# Fitting a minibinder to a bacterial carrier domain

How do you grip an oily patch with negative charges scattered around it? That is the problem posed by this bacterial carrier domain-containing protein, where leucine, isoleucine, valine and phenylalanine sit beside aspartate and glutamate. Our 93-residue minibinder meets the site with two helices. Every structure and binding effect here is a computational prediction, not a measurement.

Target sequence: MPDSTKLEHRIAALFSDKLNVQVPSLETDLIETGLVDSLTFVEFLAHLEQDFAIHVSLEDLEIDHFRTITSIAAFVATKSHNGIRASARK

Starting binder: SEREERRAIFGQLLRFFVLVRKYVEAEVAPAVLASTSERVYRRLRREKVRFNRAGGRVKDLPAFMARVARQVRRMVERAKAGGDGEEDDEDDQ

Co-folded model of the target and the binder:
Amino acid sequence: MPDSTKLEHRIAALFSDKLNVQVPSLETDLIETGLVDSLTFVEFLAHLEQDFAIHVSLEDLEIDHFRTITSIAAFVATKSHNGIRASARK
Amino acid sequence: SEREERRAIFGQLLRFFVLVRKYVEAEVAPAVLASTSERVYRRLRREKVRFNRAGGRVKDLPAFMARVARQVRRMVERAKAGGDGEEDDEDDQ
Repeated sequence: MPDSTKLEHRIAALFSDKLNVQVPSLETDLIETGLVDSLTFVEFLAHLEQDFAIHVSLEDLEIDHFRTITSIAAFVATKSHNGIRASARK
Repeated sequence: SEREERRAIFGQLLRFFVLVRKYVEAEVAPAVLASTSERVYRRLRREKVRFNRAGGRVKDLPAFMARVARQVRRMVERAKAGGDGEEDDEDDQ
């Protein structure tokens, strides 16, 4: 299993480095705080797919998956653990 | 509540904007994909700001999404026709 702590920090770095969003803690609710709006999340998802070589489908777009960095990391771990490769999917 | 409505708007717009991204990626040639995507995202940002300033509610989302989808379709058709989209209009509707 991927180390979730390292995943969480990589995801935090995506927000800070690619989107210029500083998330105060791994458990900060990104939606309720307004730190990230829906369009910024789309940009985030594009980076997430590239950096982690995963595919995010419309079925995957449950808000609870993406409320916190911790939940995002769990989602990424699930997609990566299933052994699905982007090239194999398409 | 107001918080629940904000969350609903967030979720619906997220799904809609992902669909727009996938539509652009599917329709636009690789050579112009980056420039076309940038123009589309700029349009989405402007329209979302307008929606927020107008006090947009969940009930307003279908009309918003339909209008934005028409704008994006037009932008993509221009890109497919040879990229003659150097002028980024604010609103064609």

Each trial edits the binder and is compared with the parent sequence, the best design so far.

## Trial 1: Phe17Tyr

If we make Phe17Tyr, do we lose affinity?

Result: No, predicted affinity is kept.

On the binder's first helix, either ring rests against the target's Ser38, Leu39 and Val42. The added hydroxyl brings no evident benefit, and the parent sequence stays.

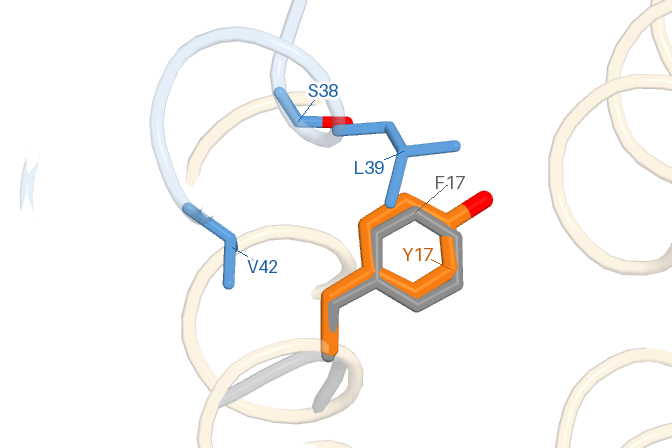
Phe17Tyr beside target Ser38, Leu39 and Val42, with the old side chain gray, the new one orange and target residues blue. Each close-up shows one of several predicted models, with close polar atoms joined by dashes; the text counts only contacts that most of the models share.

## Trial 2: Phe10Ile

How does Phe10Ile change binding to the target?

Result: It erodes predicted binding.

Phe10, also on the first helix, nestles against target Ile31, Asp37, Ser38 and Phe41. The variant cannot be placed reliably. Isoleucine is oily too, so the ring's size and shape probably matter. We keep Phe10.

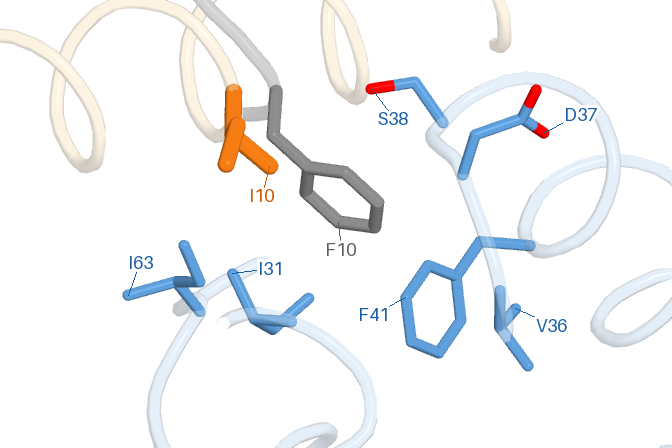
Phe10Ile with target Ile31, Asp37, Ser38 and Phe41.

## Trial 3: Val18Phe + Lys48Met

What does Val18Phe + Lys48Met do to recognition of the target?

Result: Predicted recognition suffers badly.

Val18, on the first helix, touches target Leu58 and Leu61, while Lys48, on the second, forms a salt bridge with target Asp37. The variant has no dependable binding position, and this trial cannot separate the added bulk from the lost charge. Neither edit is kept.

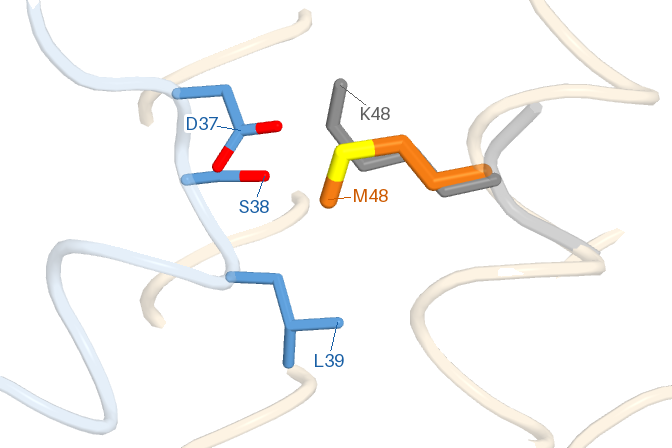
Lys48Met near target Asp37, Ser38 and Leu39, with the variant laid onto the earlier design's pose.

## Trial 4: Arg21Lys

Does Arg21Lys affect how the binder binds?

Result: It doesn't appear to, in the prediction.

Arg21, on the first helix, lies against target Val42 and Ala46 and pairs with Glu49. Lysine only grazes Val42, which suggests those contacts add little. The parent sequence stands.

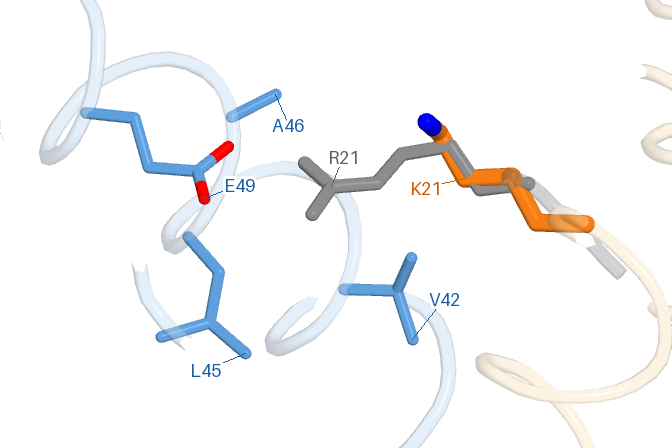
Arg21Lys with target Val42, Ala46 and Glu49.

## Trial 5: Gly11Gln + Tyr23Leu

Does Gly11Gln + Tyr23Leu weaken the interaction?

Result: No, the modelled interaction tightens.

Both positions are on the first helix. Gly11 hardly reaches target Ile63, whereas glutamine hydrogen-bonds to the backbone of target Leu61, in a loop. Position 23 has no lasting target contact before or after. The new bond is a plausible cause, but neither edit is tested alone. Both enter the parent sequence.

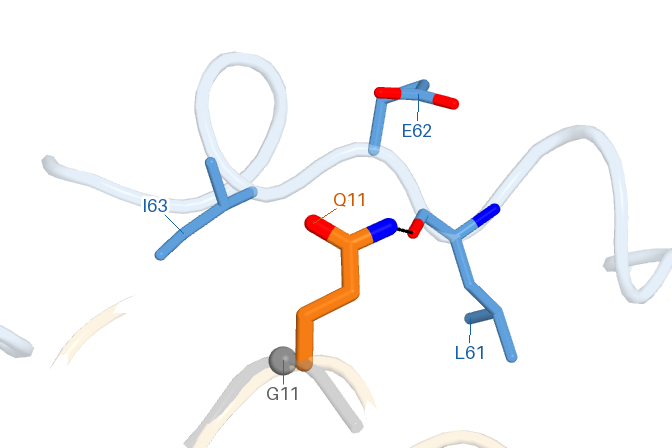
Gly11Gln beside target Leu61, Glu62 and Ile63.

## Trial 6: Phe10Gln

If we make Phe10Gln, do we lose affinity?

Result: Yes, predicted affinity falls steeply.

The binder's ring covers target Ile31, Asp37 and Ser38, and with glutamine no convincing complex emerges. A flexible, polar amide is probably a poor substitute for that broad nonpolar face. Phe10 stays.

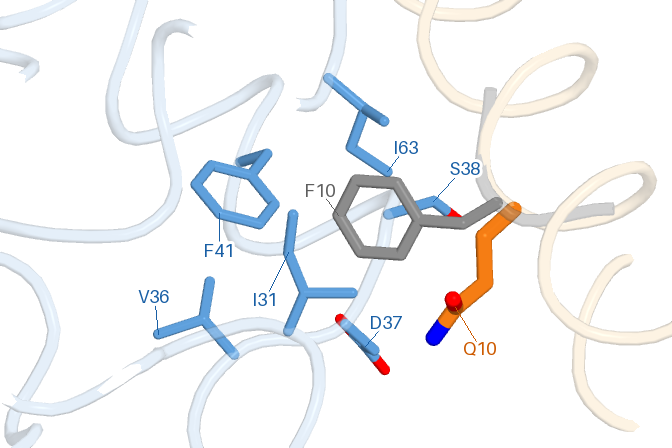
Phe10Gln with target Ile31, Asp37, Ser38 and Phe41.

## Trial 7: Leu14Tyr + Lys48Ser

How does Leu14Tyr + Lys48Ser change binding?

Result: It severely erodes predicted binding.

Leu14, on the first helix, meets target Phe41, and Lys48 leans on target Asp37. The variant's placement is uncertain. Tyrosine may crowd an oily spot and serine may be too short, but their effects cannot be told apart. Both are dropped.

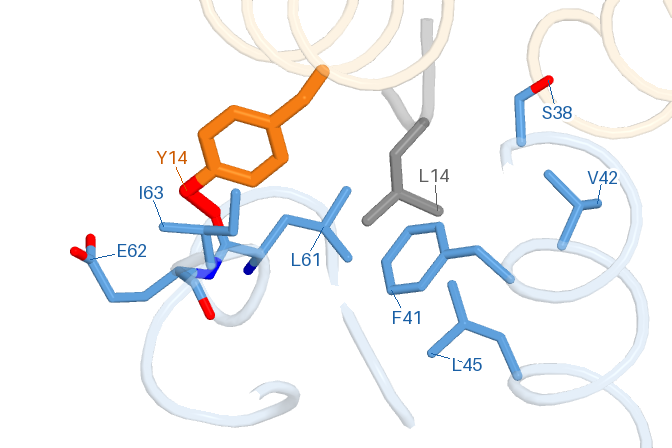
Leu14Tyr among target Phe41, Val42, Leu45 and Leu61.

## Trial 8: Leu13Met

What does Leu13Met do to recognition?

Result: Predicted recognition looks essentially the same.

Either side chain at this first-helix position only brushes target Ser38, so the swap likely has little to act on. Binder Phe10 gains contact with target Ile63, without clear benefit. Leu13 remains.

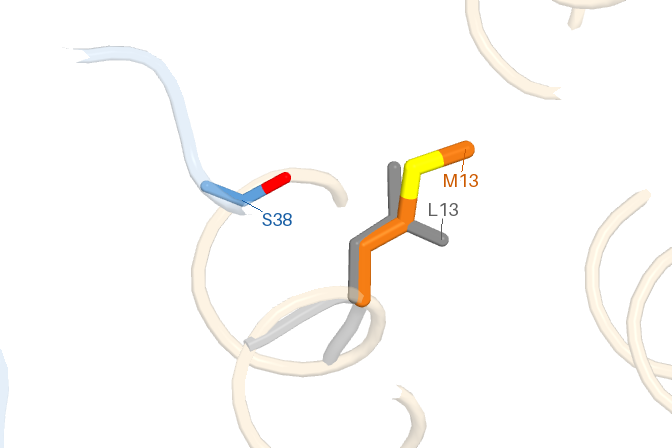
Leu13Met next to target Ser38.

## Trial 9: Arg45Val

Does Arg45Val affect how the binder binds?

Result: It seems to: predicted binding weakens.

From the second helix, Arg45 forms a salt bridge with target Asp37, hydrogen-bonds to Thr40 and lies against Leu39. Valine keeps only the Leu39 contact. The lost polar links probably explain the decline, which a new contact between binder Phe10 and target Ile63 does not offset. We keep Arg45.

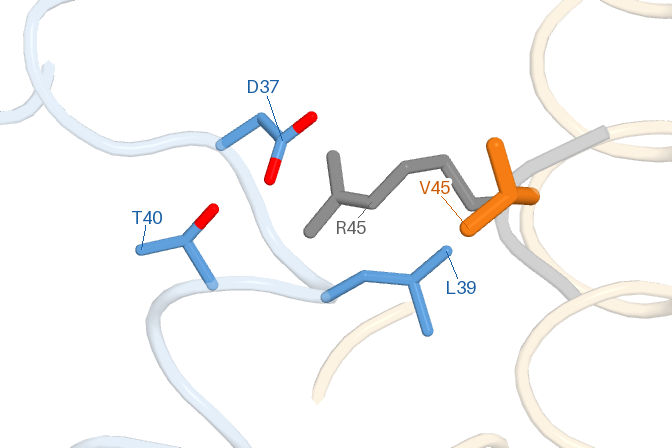
Arg45Val with target Asp37, Leu39 and Thr40.

## Trial 10: Lys22Gln

Does Lys22Gln weaken the interaction?

Result: No, the computed interaction strengthens.

On the first helix, lysine skims target His55, while glutamine skims Leu58. Such faint contacts do not explain the gain. Gln22 joins the parent sequence.

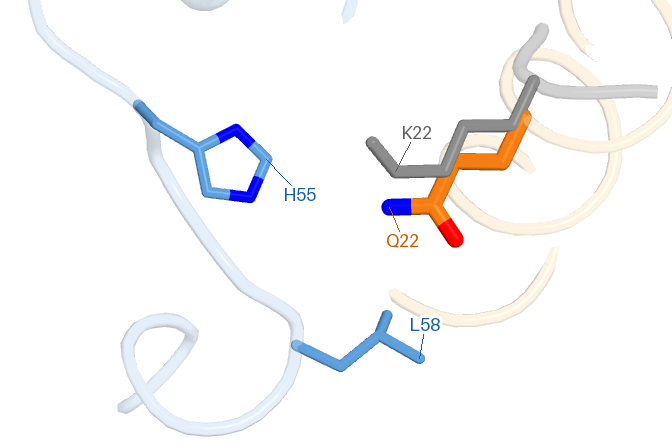
Lys22Gln near target His55 and Leu58.

## Trial 11: Phe17Met

If we make Phe17Met, do we lose affinity?

Result: Yes, predicted affinity drops sharply.

Methionine touches target Ser38 and Leu39 as the ring does, and binder Phe10 picks up target Ile63. However, binder Arg3 loses its salt bridge to target Glu32, and binder Tyr41 and Arg45 lose their hydrogen bonds to target Glu43 and Thr40. Since tyrosine is tolerated here, a rigid ring may steady the wider interface. Phe17 stays.

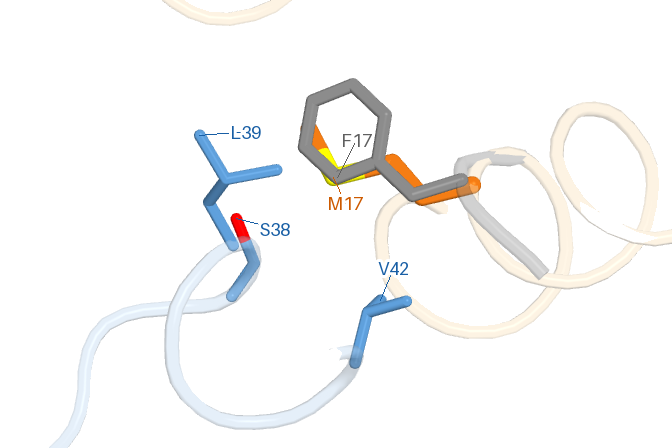
Phe17Met beside target Ser38, Leu39 and Val42.

## Trial 12: Phe17Asp + Arg45Glu

How does Phe17Asp + Arg45Glu change binding?

Result: It greatly erodes predicted binding.

In the parent sequence, Phe17 contacts target Ser38 and Leu39, and Arg45 contacts Leu39 and Thr40. The variant finds no reliable fit. Both edits bring negative charge toward an acidic, partly oily surface, so either could be responsible. Neither is kept.

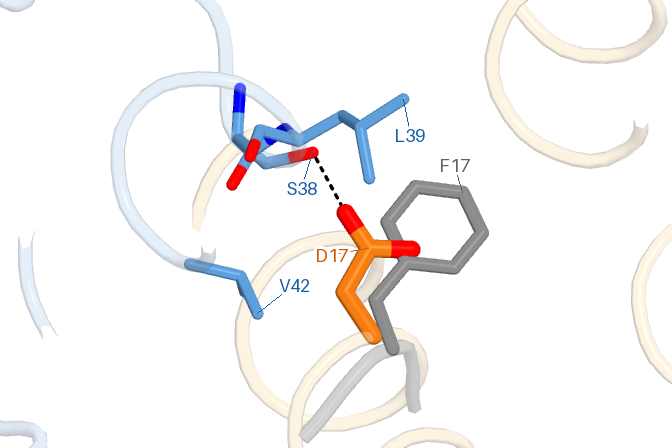
Phe17Asp with target Ser38, Leu39 and Val42.

## Trial 13: Val18Phe

What does Val18Phe alone do to recognition?

Result: Predicted recognition improves.

The ring keeps valine's contacts with target Leu58 and Leu61 and extends to Leu45, Val56 and Ser57, apparently covering oily surface that valine cannot reach. Binder Arg15 also gains contact with target Leu58, and binder Arg21 settles against target Val42 and hydrogen-bonds to its backbone. Phe18 is carried forward.

The loss in trial 3 may therefore reflect Lys48Met, the combination, or the different parent sequence.

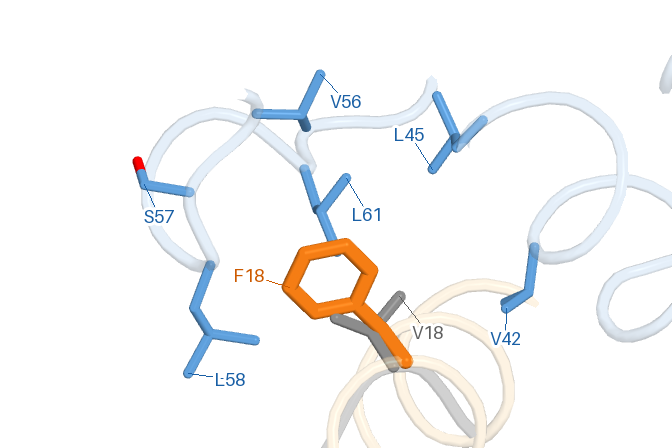
Val18Phe among target Leu45, Val56, Ser57, Leu58 and Leu61.

## Trial 14: Lys48Phe

Does Lys48Phe affect how the binder binds?

Result: It seems to: predicted binding improves.

Lysine lies against target Asp37, with no salt bridge in this parent sequence. Phenylalanine keeps that contact and adds Leu39, so covering the leucine plausibly matters more than retaining the charge. Methionine and serine appear only in paired edits, so their own effects remain unknown. Phe48 is adopted.

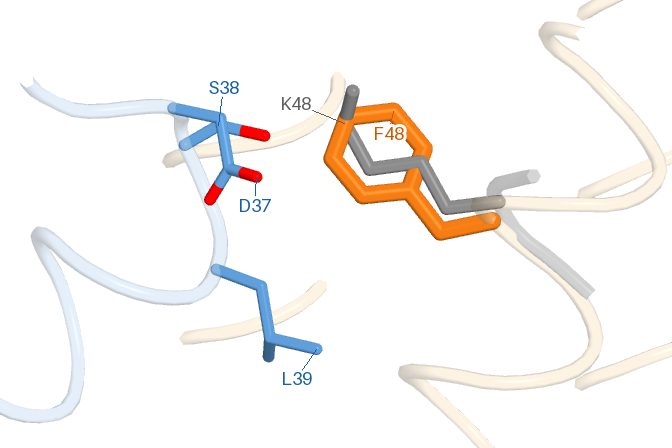
Lys48Phe with target Asp37, Ser38 and Leu39.

## Trial 15: Phe10Gln

Does Phe10Gln weaken the interaction in the current parent sequence?

Result: Yes, the predicted interaction is much weaker.

Glutamine touches target Asp37 and hydrogen-bonds to the backbone of Ser38, but gives up the ring's contacts with Ile31 and Ile63. The hydrogen bond apparently cannot repay that lost nonpolar packing. Phe10 stays.

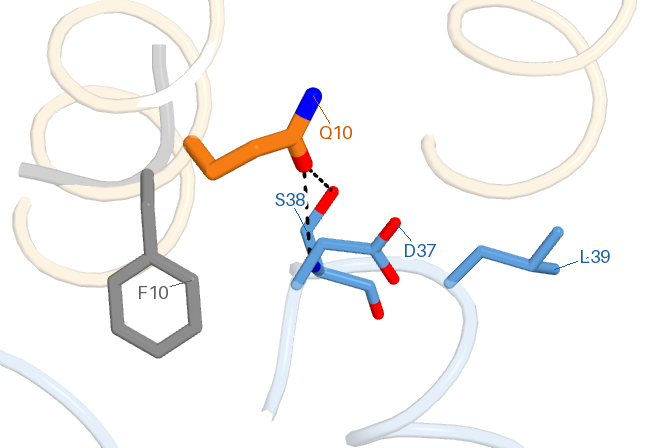
Phe10Gln near target Asp37, Ser38 and Leu39, with the old binder laid onto the new pose.

## Trial 16: Leu14Pro

If we make Leu14Pro, do we lose affinity?

Result: Yes, predicted affinity falls a long way.

Leu14 now sits against target Phe41 and Leu61, and the proline variant has no trustworthy placement. Proline has less reach and lacks the backbone NH that a helix relies on, so it may disturb both packing and fold. We keep Leu14.

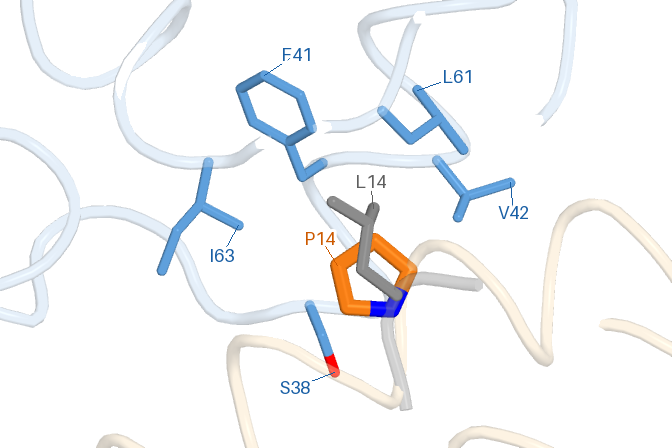
Leu14Pro near target Phe41 and Leu61, with the variant laid onto the earlier design's pose.

## Trial 17: Arg45Trp

How does Arg45Trp change binding?

Result: It heavily erodes predicted binding.

Arginine engages target Asp37, Leu39 and Thr40, while the tryptophan variant cannot be positioned with confidence. Like valine, tryptophan cannot form the salt bridge, and its bulk may add a clash. Arg45 stays.

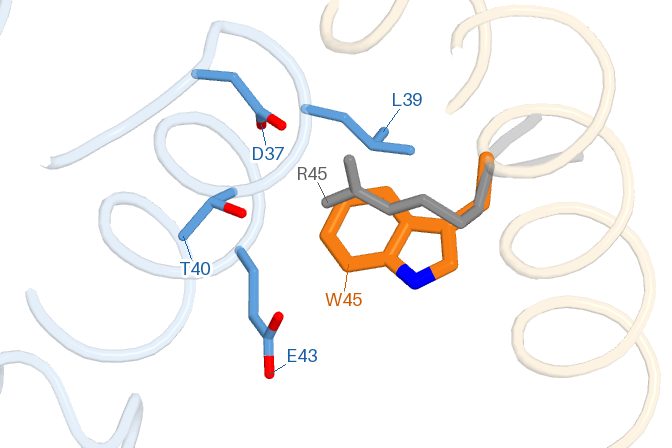
Arg45Trp near target Asp37, Leu39 and Thr40, with the variant laid onto the earlier design's pose.

## The resulting design

The best design comes from trial 14 and carries Gly11Gln + Val18Phe + Lys22Gln + Tyr23Leu + Lys48Phe. It is predicted to bind far better than the starting binder, with a confidently modelled interface.

Final binder: SEREERRAIFQQLLRFFFLVRQLVEAEVAPAVLASTSERVYRRLRREFVRFNRAGGRVKDLPAFMARVARQVRRMVERAKAGGDGEEDDEDDQ

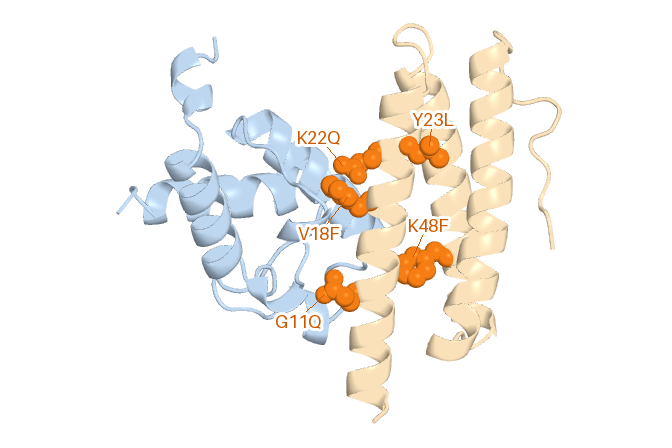
The final complex, with the target pale blue, the binder pale orange and side chains that differ from the start as orange spheres.

## What this target wants from a binder

The predictions favor a nonpolar face on the binder's first helix: Phe10 against target Ile31 and Ile63, Leu14 against Phe41 and Leu61, a phenylalanine or tyrosine ring at 17 against Ser38 and Leu39, and Phe18 against the stretch from Val56 to Leu61. Binder Gln11 adds hydrogen bonds to the neighbouring loop backbone, though it is only tested alongside Leu23. Gln22 is favored for unclear reasons, while positions 13 and 21 tolerate the conservative swaps tried.

On the second helix, the predictions favor Phe48 over target Asp37 and Leu39, together with Arg45, whose long, charged side chain serves Asp37, Leu39 and Thr40 at once.

They argue against giving up the rings at binder positions 10 and 17, putting proline at 14, or trading Arg45 for a hydrophobic residue. Adding acids at 17 and 45 together also fares poorly.